# Fitting a helical minibinder to phage lambda head decoration protein D

A surface that mixes hydrophobic side chains with charged and polar groups poses a chemical problem: a binder must shield the former from water without leaving the latter buried and unpaired. The site considered here, on bacteriophage lambda head decoration protein D, spreads such a mixture over helix, strand and loop. The binder is an 84-residue protein with three helices.

Target sequence: MADNLTNTAESLLLNWLHGVGTPTRPTTPLKVALVTVNGTDAAAGTEVTGGSYARQNITLTSSTGGSGVSNDADILFTGMPATTIVGIEVWDSAGTPVRLWHGPLAASKTVAANDEFKLAAGDVDLAIG

Starting binder: SEPLRRLGKAILKLLAFMAMTFMMMEEGTVTPKQVEDYLKTGREMHDSLMNDPYLSEYDRQKLKKRHAEFRVEAKAHLAALKAQ

Structure prediction before any mutation:
């Protein structure tokens, strides 16, 4: 399994570490996107479209064991289109949003039109390994 | 090599953790207890990296600098929260 950081996120972090250029921090709030085809480290997946679907804010806390972070509250997507969700991505809120994390769901989830989809607190684990 | 790849992942974990802590503090969504926990977790990750025999002296000094910056900012934020 590839790690969950995107190539862009890794480059930003390493440039920050080494003092290369003037890398900016991601623009808050961070948001979760749902995908019907998973992305890779290099390329975004196919994002859900339709219904009242929109990316939803993620608020983070440290994960158990001190090696990463996870969502500290439920993330609720209302008014979903009929679709099958296979993964998630984490994006920032820049004018041109930057994709930072990606990962598949443990199991895909099929929703009907106007269903809700929920990621419970702790479900989005941004541990890098 | 595998030890260098594991080291690289550990470095990225710490950097991502510190960056996310900065973002959470900027959003104003954290409590004093959470900031204290972030300081503790960041210190543990940092100390683990400092003990890695494959860590170059160059990267060691850069990590020390970034972790020092993290601690300054997190402690300042903690003080501001406690003064509210």
């Amino acid at each position: 399994m590839a790690d969950n950081l995107t190539n862009t996120a890794e480059s930003l972090l390493l440039n920050w570490l080494h003092g290369v250029g003037t890398p900016t921090r991601p623009t808050t709030p961070l948001k979760v996107a749902l995908v019907t085809v998973n992305g890779t480290d290099a390329a975004a997946g196919t994002e859900v479209t339709g219904g009242s679907y929109a990316r939803q804010n993620i608020t983070l806390t440290s994960s158990t064991g001190g090696s990463g972070v996870s969502n500290d509250a439920d993330i609720l997507f209302t008014g979903m289109p009929a679709t099958t969700i296979v993964g998630i991505e984490v994006w920032d809120s820049a004018g041109t949003p930057v994709r930072l994390w990606h990962g598949p769901l443990a199991a895909s989830k099929t929703v009907a039109a106007n269903d809700e989809f929920k990621l419970a607190a702790g479900d989005v684990d941004l541990a890098i390994g | 090599s595998e030890p260098l790849r594991r080291l690289g992942k550990a470095i990225l974990k710490l950097l991502a953790f510190m960056a996310m802590t900065f973002m959470m503090m900027e959003e104003g969504t954290v409590t004093p207890k959470q900031v204290e926990d972030y300081l503790k977790t960041g210190r543990e990750m940092h100390d683990s990296l400092m003990n890695d025999p494959y860590l170059s002296e160059y990267d060691r000094q850069k990590l020390k600098k970034r972790h020092a910056e993290f601690r300054v900012e997190a402690k300042a934020h903690l003080a501001a929260l406690k003064a509210q």

All structures and binding outcomes here are computational estimates, and none has been measured. Each trial edits the reference, meaning the best design so far, and is compared with it.

## Trial 1: p.Glu73Tyr

According to the model, p.Glu73Tyr likely diminishes binding. Glu73, in binder helix 3, forms a salt bridge with target Arg25, whereas tyrosine finds no lasting partner. A neutral ring apparently cannot stand in for the carboxylate opposite this positive charge. The starting design remains the reference.

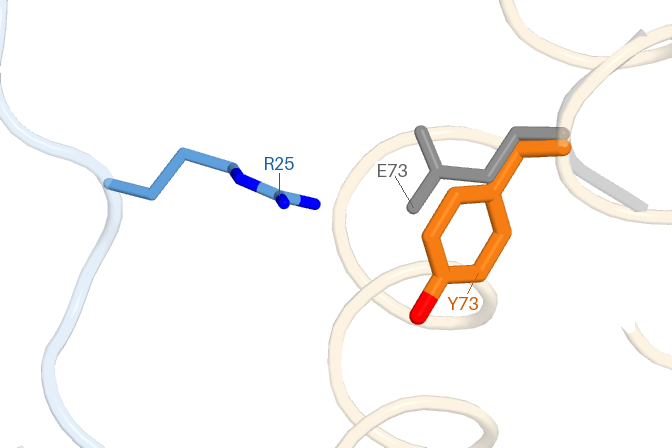
The p.Glu73Tyr edit near target Arg25, with the old side chain in gray, the new one in orange and the target residue in blue. Only one of the repeated predictions is pictured each time, with dashes for its possible hydrogen bonds; the text follows the consensus of the predictions, so the two can differ.

## Trial 2: p.Arg66Leu

Introducing p.Arg66Leu into helix 3 sharply lowers predicted affinity. Arginine lies against target Trp16 and Leu17 and hydrogen-bonds to the Trp16 backbone. Leucine preserves the packing, but its side chain has no donor, which suggests that the hydrogen bond supplies much of this position's value. Arg66 stays.

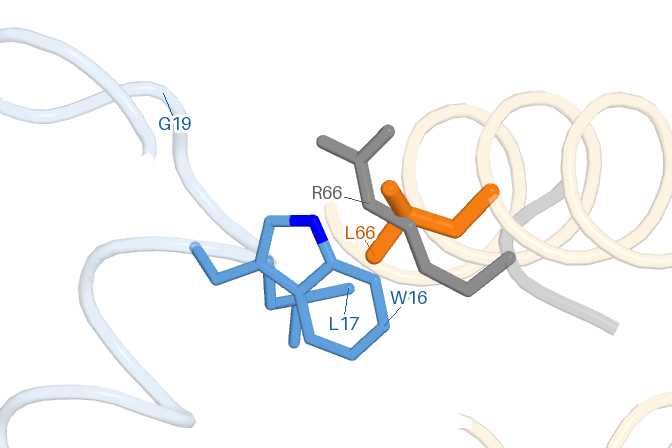
The p.Arg66Leu edit with target Trp16, Leu17 and Gly19.

## Trial 3: p.Gln34Asn

The p.Gln34Asn variant shows essentially unchanged binding in the model. Gln34, in binder helix 2, only grazes target Thr61, and the shorter amide makes no persistent contact. There seems to be little to lose, and the edit is not kept.

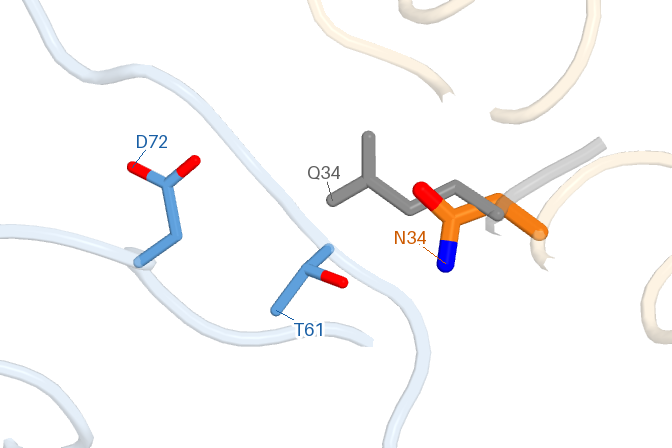
The p.Gln34Asn edit with target Thr61 and Asp72.

## Trial 4: p.Lys13Phe + p.Met23Leu

Against the reference, the p.Lys13Phe + p.Met23Leu variant roughly ties on predicted affinity. Both positions lie in helix 1. Phenylalanine keeps lysine's contact with target Ile128 and adds Ser67 and Ala127. Leucine, like methionine, meets target Pro26, Thr28 and Leu30, and it also reaches Arg25.

Elsewhere, binder Lys9 gains a salt bridge to target Asp3, while binder Met20 loses target Val69 and Trp101. These gains and losses may cancel. Neither edit is carried forward.

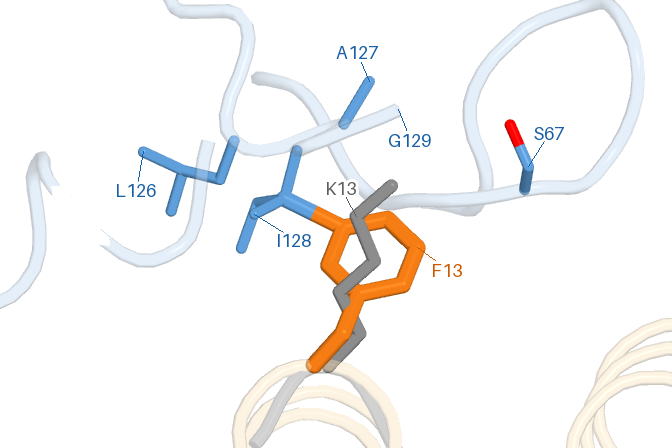
The p.Lys13Phe edit with target Ser67, Ala127, Ile128 and their neighbors.

## Trial 5: p.Leu15Trp

The computed outcome of p.Leu15Trp is a greatly destabilized complex. Leu15, in binder helix 1, nestles against Leu13, Trp16 and Leu17 of the target helix. With tryptophan, the binder cannot be placed reliably, so its new contacts are unknown. The indole is plausibly too bulky for a space that suits leucine, which is retained.

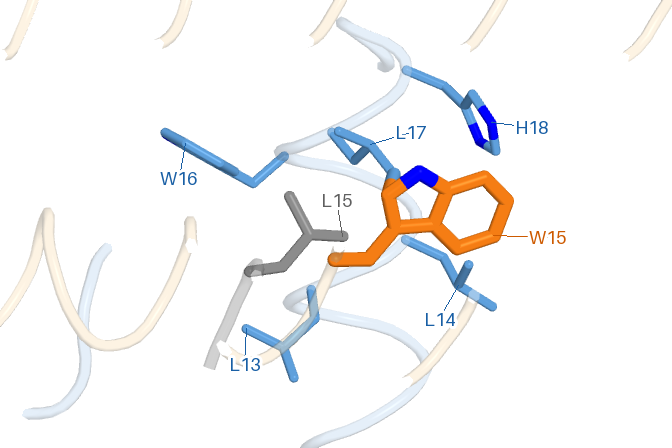
The p.Leu15Trp edit with target Leu13, Leu14, Trp16, Leu17 and His18.

## Trial 6: p.Ala16Leu + p.Tyr58Val

The model indicates that p.Ala16Leu + p.Tyr58Val likely weakens binding. In helix 1, leucine extends alanine's contact with target Ile128 to Leu13 and Trp101. In helix 3, valine gives up tyrosine's packing against target His18. The lost aromatic contact may outweigh the added packing, or leucine may crowd the interface; the pair cannot separate these explanations. Both edits are dropped.

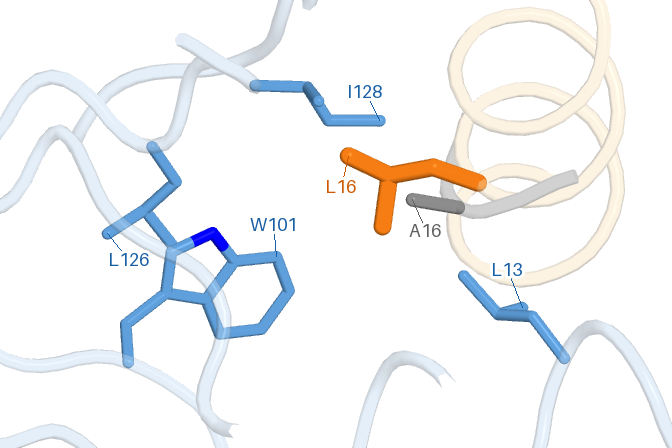
The p.Ala16Leu edit with target Leu13, Trp101, Leu126 and Ile128.

## Trial 7: p.Lys13Tyr + p.Met23Tyr

Introducing p.Lys13Tyr + p.Met23Tyr greatly lowers expected affinity. In the reference, the lysine touches target Ile128, and the methionine rests on target Pro26, Thr28 and Leu30. The variant yields no trustworthy arrangement for comparison. Since a ring at binder position 13 is tolerated in trial 4, crowding at position 23 is the likelier cause, although neither edit is isolated. The reference stands.

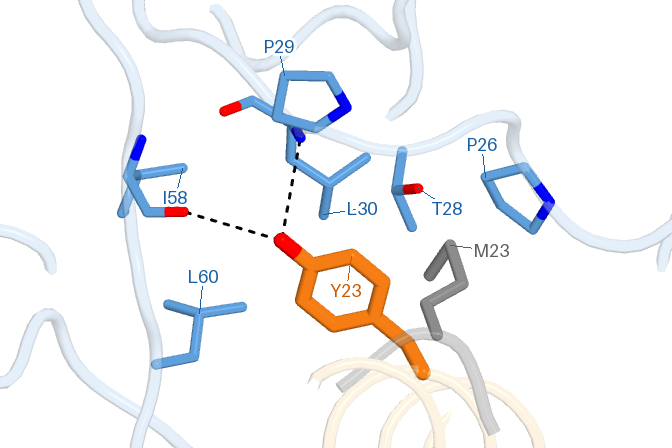
The p.Met23Tyr edit among target residues including Pro26, Thr28, Leu30 and Leu60.

## Trial 8: p.Ala19Met + p.Lys62Asn

The p.Ala19Met + p.Lys62Asn variant shows improved predicted binding. Ala19, in binder helix 1, scarcely reaches target Leu13, whereas methionine lies against Leu13, Trp16, Arg25 and Pro26. In helix 3, asparagine contacts target Leu17 and His18 just as lysine does.

Filling vacant space with a longer side chain is a reasonable explanation, but removing the charge at position 62 could also contribute. Both edits enter the reference.

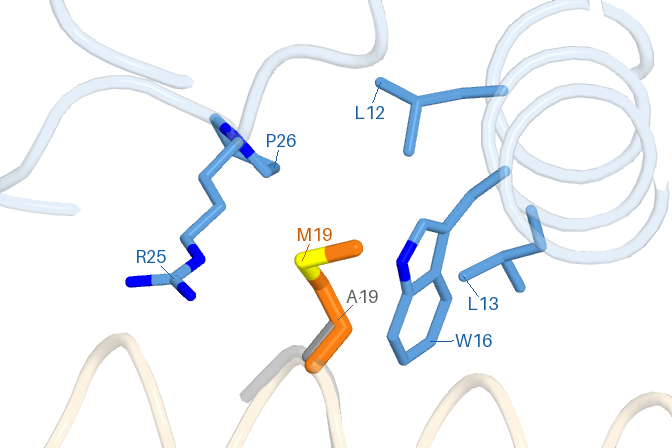
The p.Ala19Met edit with target Leu12, Leu13, Trp16, Arg25 and Pro26.

## Trial 9: p.Met23Val

Against the new reference, the p.Met23Val variant wins on modelled affinity. Valine keeps target Pro26 and Leu30 but releases Thr28, which binder Glu26 now contacts. Binder Met20 loses its contact with target Leu126. The gain is not obvious from these exchanges, though a compact side chain may let helix 1 settle better against the target loop. Val23 is carried forward.

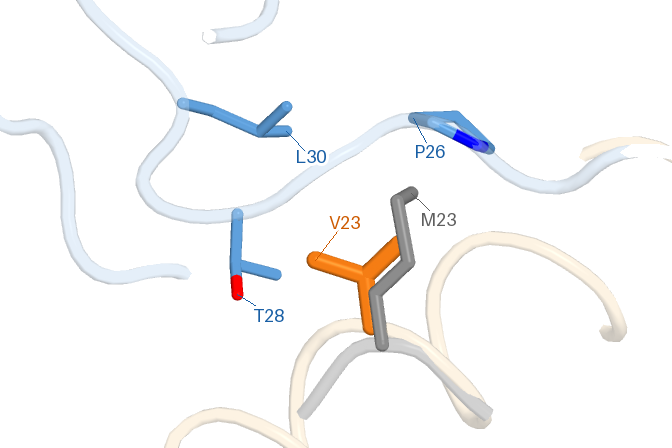
The p.Met23Val edit with target Pro26, Thr28 and Leu30.

## Trial 10: p.Val30Leu + p.Tyr38Asn

The predicted outcome of p.Val30Leu + p.Tyr38Asn is a more stable complex. Val30, in a binder loop, has no consistent target contact, and leucine only brushes target Thr61 and Ser62. In helix 2, asparagine replaces tyrosine's packing on target Ser62 with a hydrogen bond.

Binder Glu27 and Thr29 also gain hydrogen bonds to the backbone of target Leu60, while binder Val23 loses target Leu30. A small amide suits a serine hydroxyl and may allow a closer approach to this strand, but the credit belongs to the pair. Both edits join the reference.

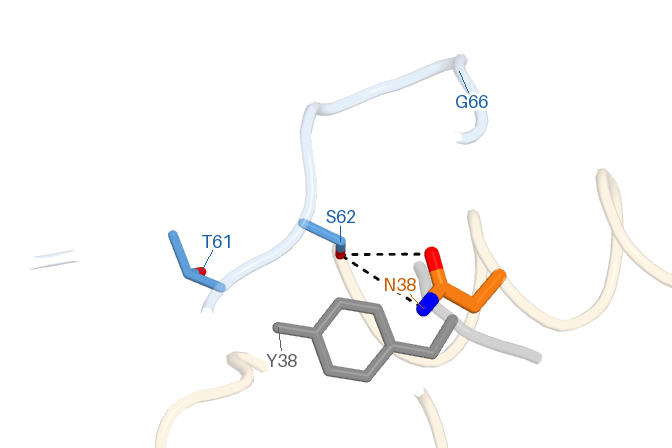
The p.Tyr38Asn edit with target Thr61, Ser62 and Gly66.

## Trial 11: p.Met19Gln

By the model's estimate, p.Met19Gln likely has little effect on binding. Glutamine holds target Leu13 and Trp16 but loses Arg25 and Pro26, and binder Arg66 loses a hydrogen bond to the backbone of target Leu17. Because glutamine and methionine are similar in length, reach may matter more here than a wholly nonpolar side chain. Met19 stays.

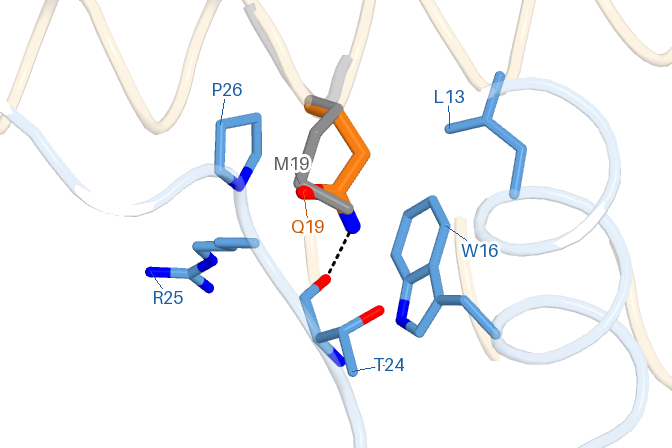
The p.Met19Gln edit with target Leu13, Trp16, Thr24, Arg25 and Pro26.

## Trial 12: p.Asp52Asn

Introducing p.Asp52Asn keeps predicted affinity about where it is. Neither residue engages the target from this binder loop, so removing the charge presumably matters little to the interface. The edit is not adopted.

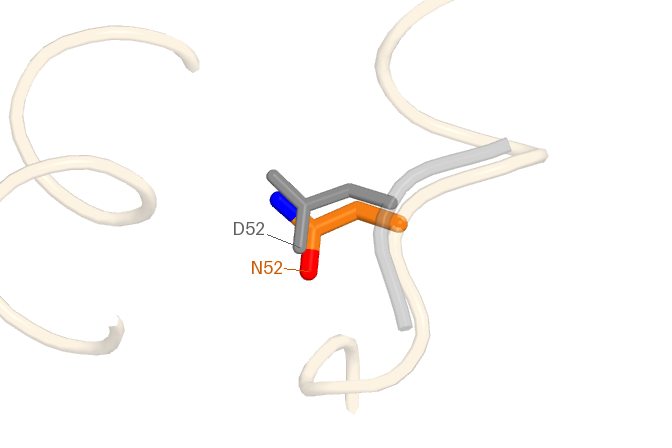
The p.Asp52Asn edit, with no target residue near enough to draw.

## Trial 13: p.Glu27Gln

The p.Glu27Gln variant shows much the same computed binding as the reference. Glu27, in binder helix 1, contacts target Thr28 and Thr59 and hydrogen-bonds to the Leu60 backbone. Glutamine keeps all but the Thr28 contact, and binder Thr29 gains a backbone hydrogen bond with target Thr61. Hydrogen bonding thus appears to matter more than charge here. The reference retains glutamate.

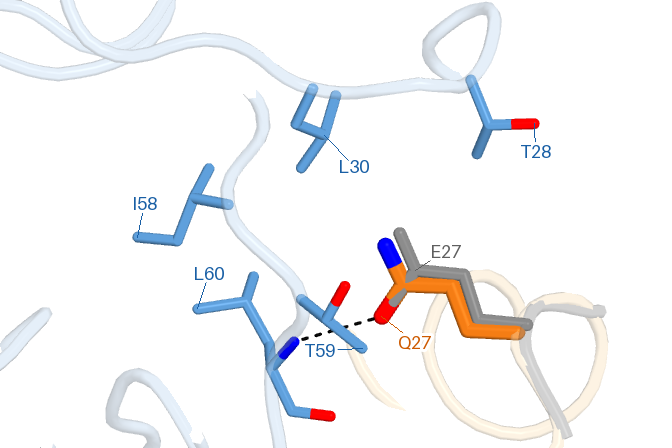
The p.Glu27Gln edit with target Thr28, Leu30, Ile58, Thr59 and Leu60.

## Trial 14: p.Glu27Gln + p.Asp37Arg

Against the reference, the p.Glu27Gln + p.Asp37Arg variant is about level on predicted affinity. Gln27 behaves as before. In helix 2, aspartate's hydrogen bond to the backbone of target Gly65 gives way to an arginine that merely skims target Ser63 and Thr64.

Binder Gln34 loses its hydrogen bond to target Thr61, while binder Thr29 shifts its packing from target Thr59 to Thr61 and again forms the backbone hydrogen bond. Comparison with trial 13 suggests that Asp37 is dispensable in this setting. Neither edit is kept.

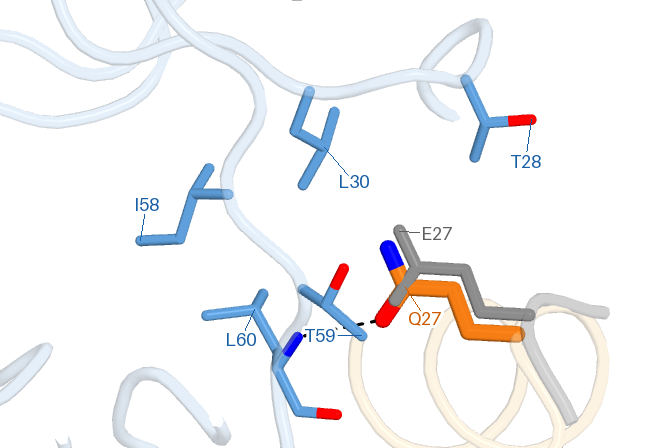
The p.Glu27Gln edit of this pair, with target Thr28, Leu30, Ile58, Thr59 and Leu60.

## Trial 15: p.Lys13Arg + p.Leu15Glu

The modelled outcome of p.Lys13Arg + p.Leu15Glu is a much less stable complex. Arginine retains the contact with target Ile128 and adds a hydrogen bond to its backbone. Glutamate occupies leucine's place against target Leu13, Trp16 and Leu17. Binder Met20 and Val23 gain target Val69 and Leu30, respectively, while binder Thr29 loses target Thr59 and binder Arg66 loses its bond to the target Leu17 backbone.

Although the edits are not separated, the probable cost is stripping water from a carboxylate among hydrophobic neighbors. A side chain can keep its contacts while being chemically unsuited to them. The reference is unchanged.

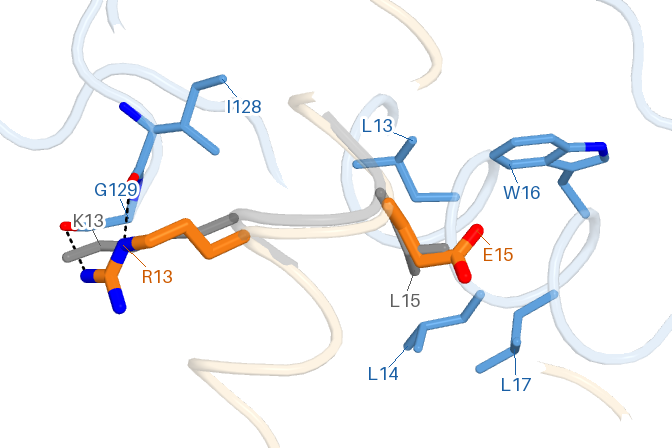
The p.Lys13Arg + p.Leu15Glu edits with target Leu13, Leu14, Trp16, Leu17, Ile128 and Gly129.

## Trial 16: p.Leu15Asp + p.Glu27Tyr

According to the model, p.Leu15Asp + p.Glu27Tyr likely diminishes binding severely. No dependable binding geometry emerges, so any explanation rests on the old contacts. Aspartate would bring charge to target Leu13, Trp16 and Leu17, echoing trial 15. Tyrosine might also disrupt glutamate's fit against target Thr28, Thr59 and the Leu60 backbone. Neither edit is adopted.

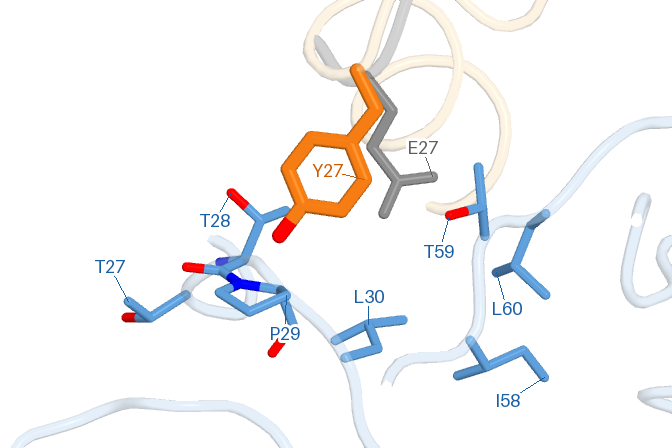
The p.Glu27Tyr edit laid onto the reference pose, among target residues including Thr28, Thr59 and Leu60.

## The resulting design: p.Ala19Met + p.Met23Val + p.Val30Leu + p.Tyr38Asn + p.Lys62Asn

The highest-ranked design is the reference established in trial 10, which is predicted to bind far better than the starting binder and has a confidently modelled interface.

Final binder: SEPLRRLGKAILKLLAFMMMTFVMMEEGTLTPKQVEDNLKTGREMHDSLMNDPYLSEYDRQNLKKRHAEFRVEAKAHLAALKAQ

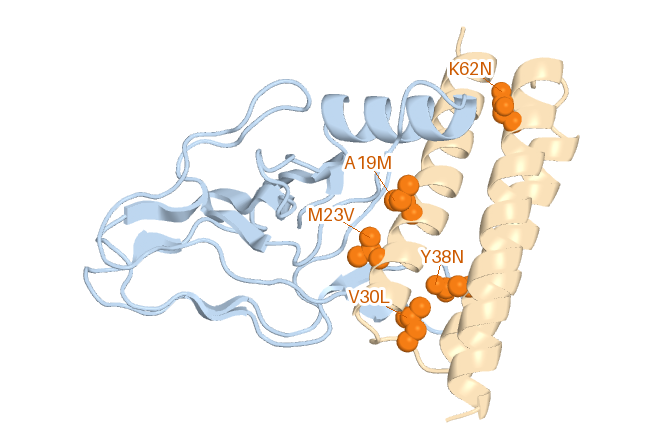
The whole final complex, with the target in pale blue, the binder in pale orange and side chains that differ from the start as orange spheres.

## What this target wants from a binder

The predictions favor a hydrophobic center against target Leu13, Trp16 and Leu17, with leucine at binder position 15 and a long side chain, methionine or glutamine, at 19. Binder Leu12, Met18, Met20, Phe22 and Met24 extend the packing, though no trial edits them. From helix 3, the favored partners are Arg66 for the backbone of target Trp16, Glu73 for target Arg25 and, less certainly, Tyr58 for target His18.

Along the target's loop and strand, the model prefers compact valine at binder position 23 and accepts either glutamate or glutamine at 27. It also favors Asn38 opposite target Ser62, tested only together with binder Leu30.

The predictions argue against bulk or negative charge at binder position 15, against removing the polar groups at 66 and 73, and probably against a large ring at 23. Added contacts are no guarantee of better predicted binding, so each side chain should be judged by how its size and polarity match its surroundings.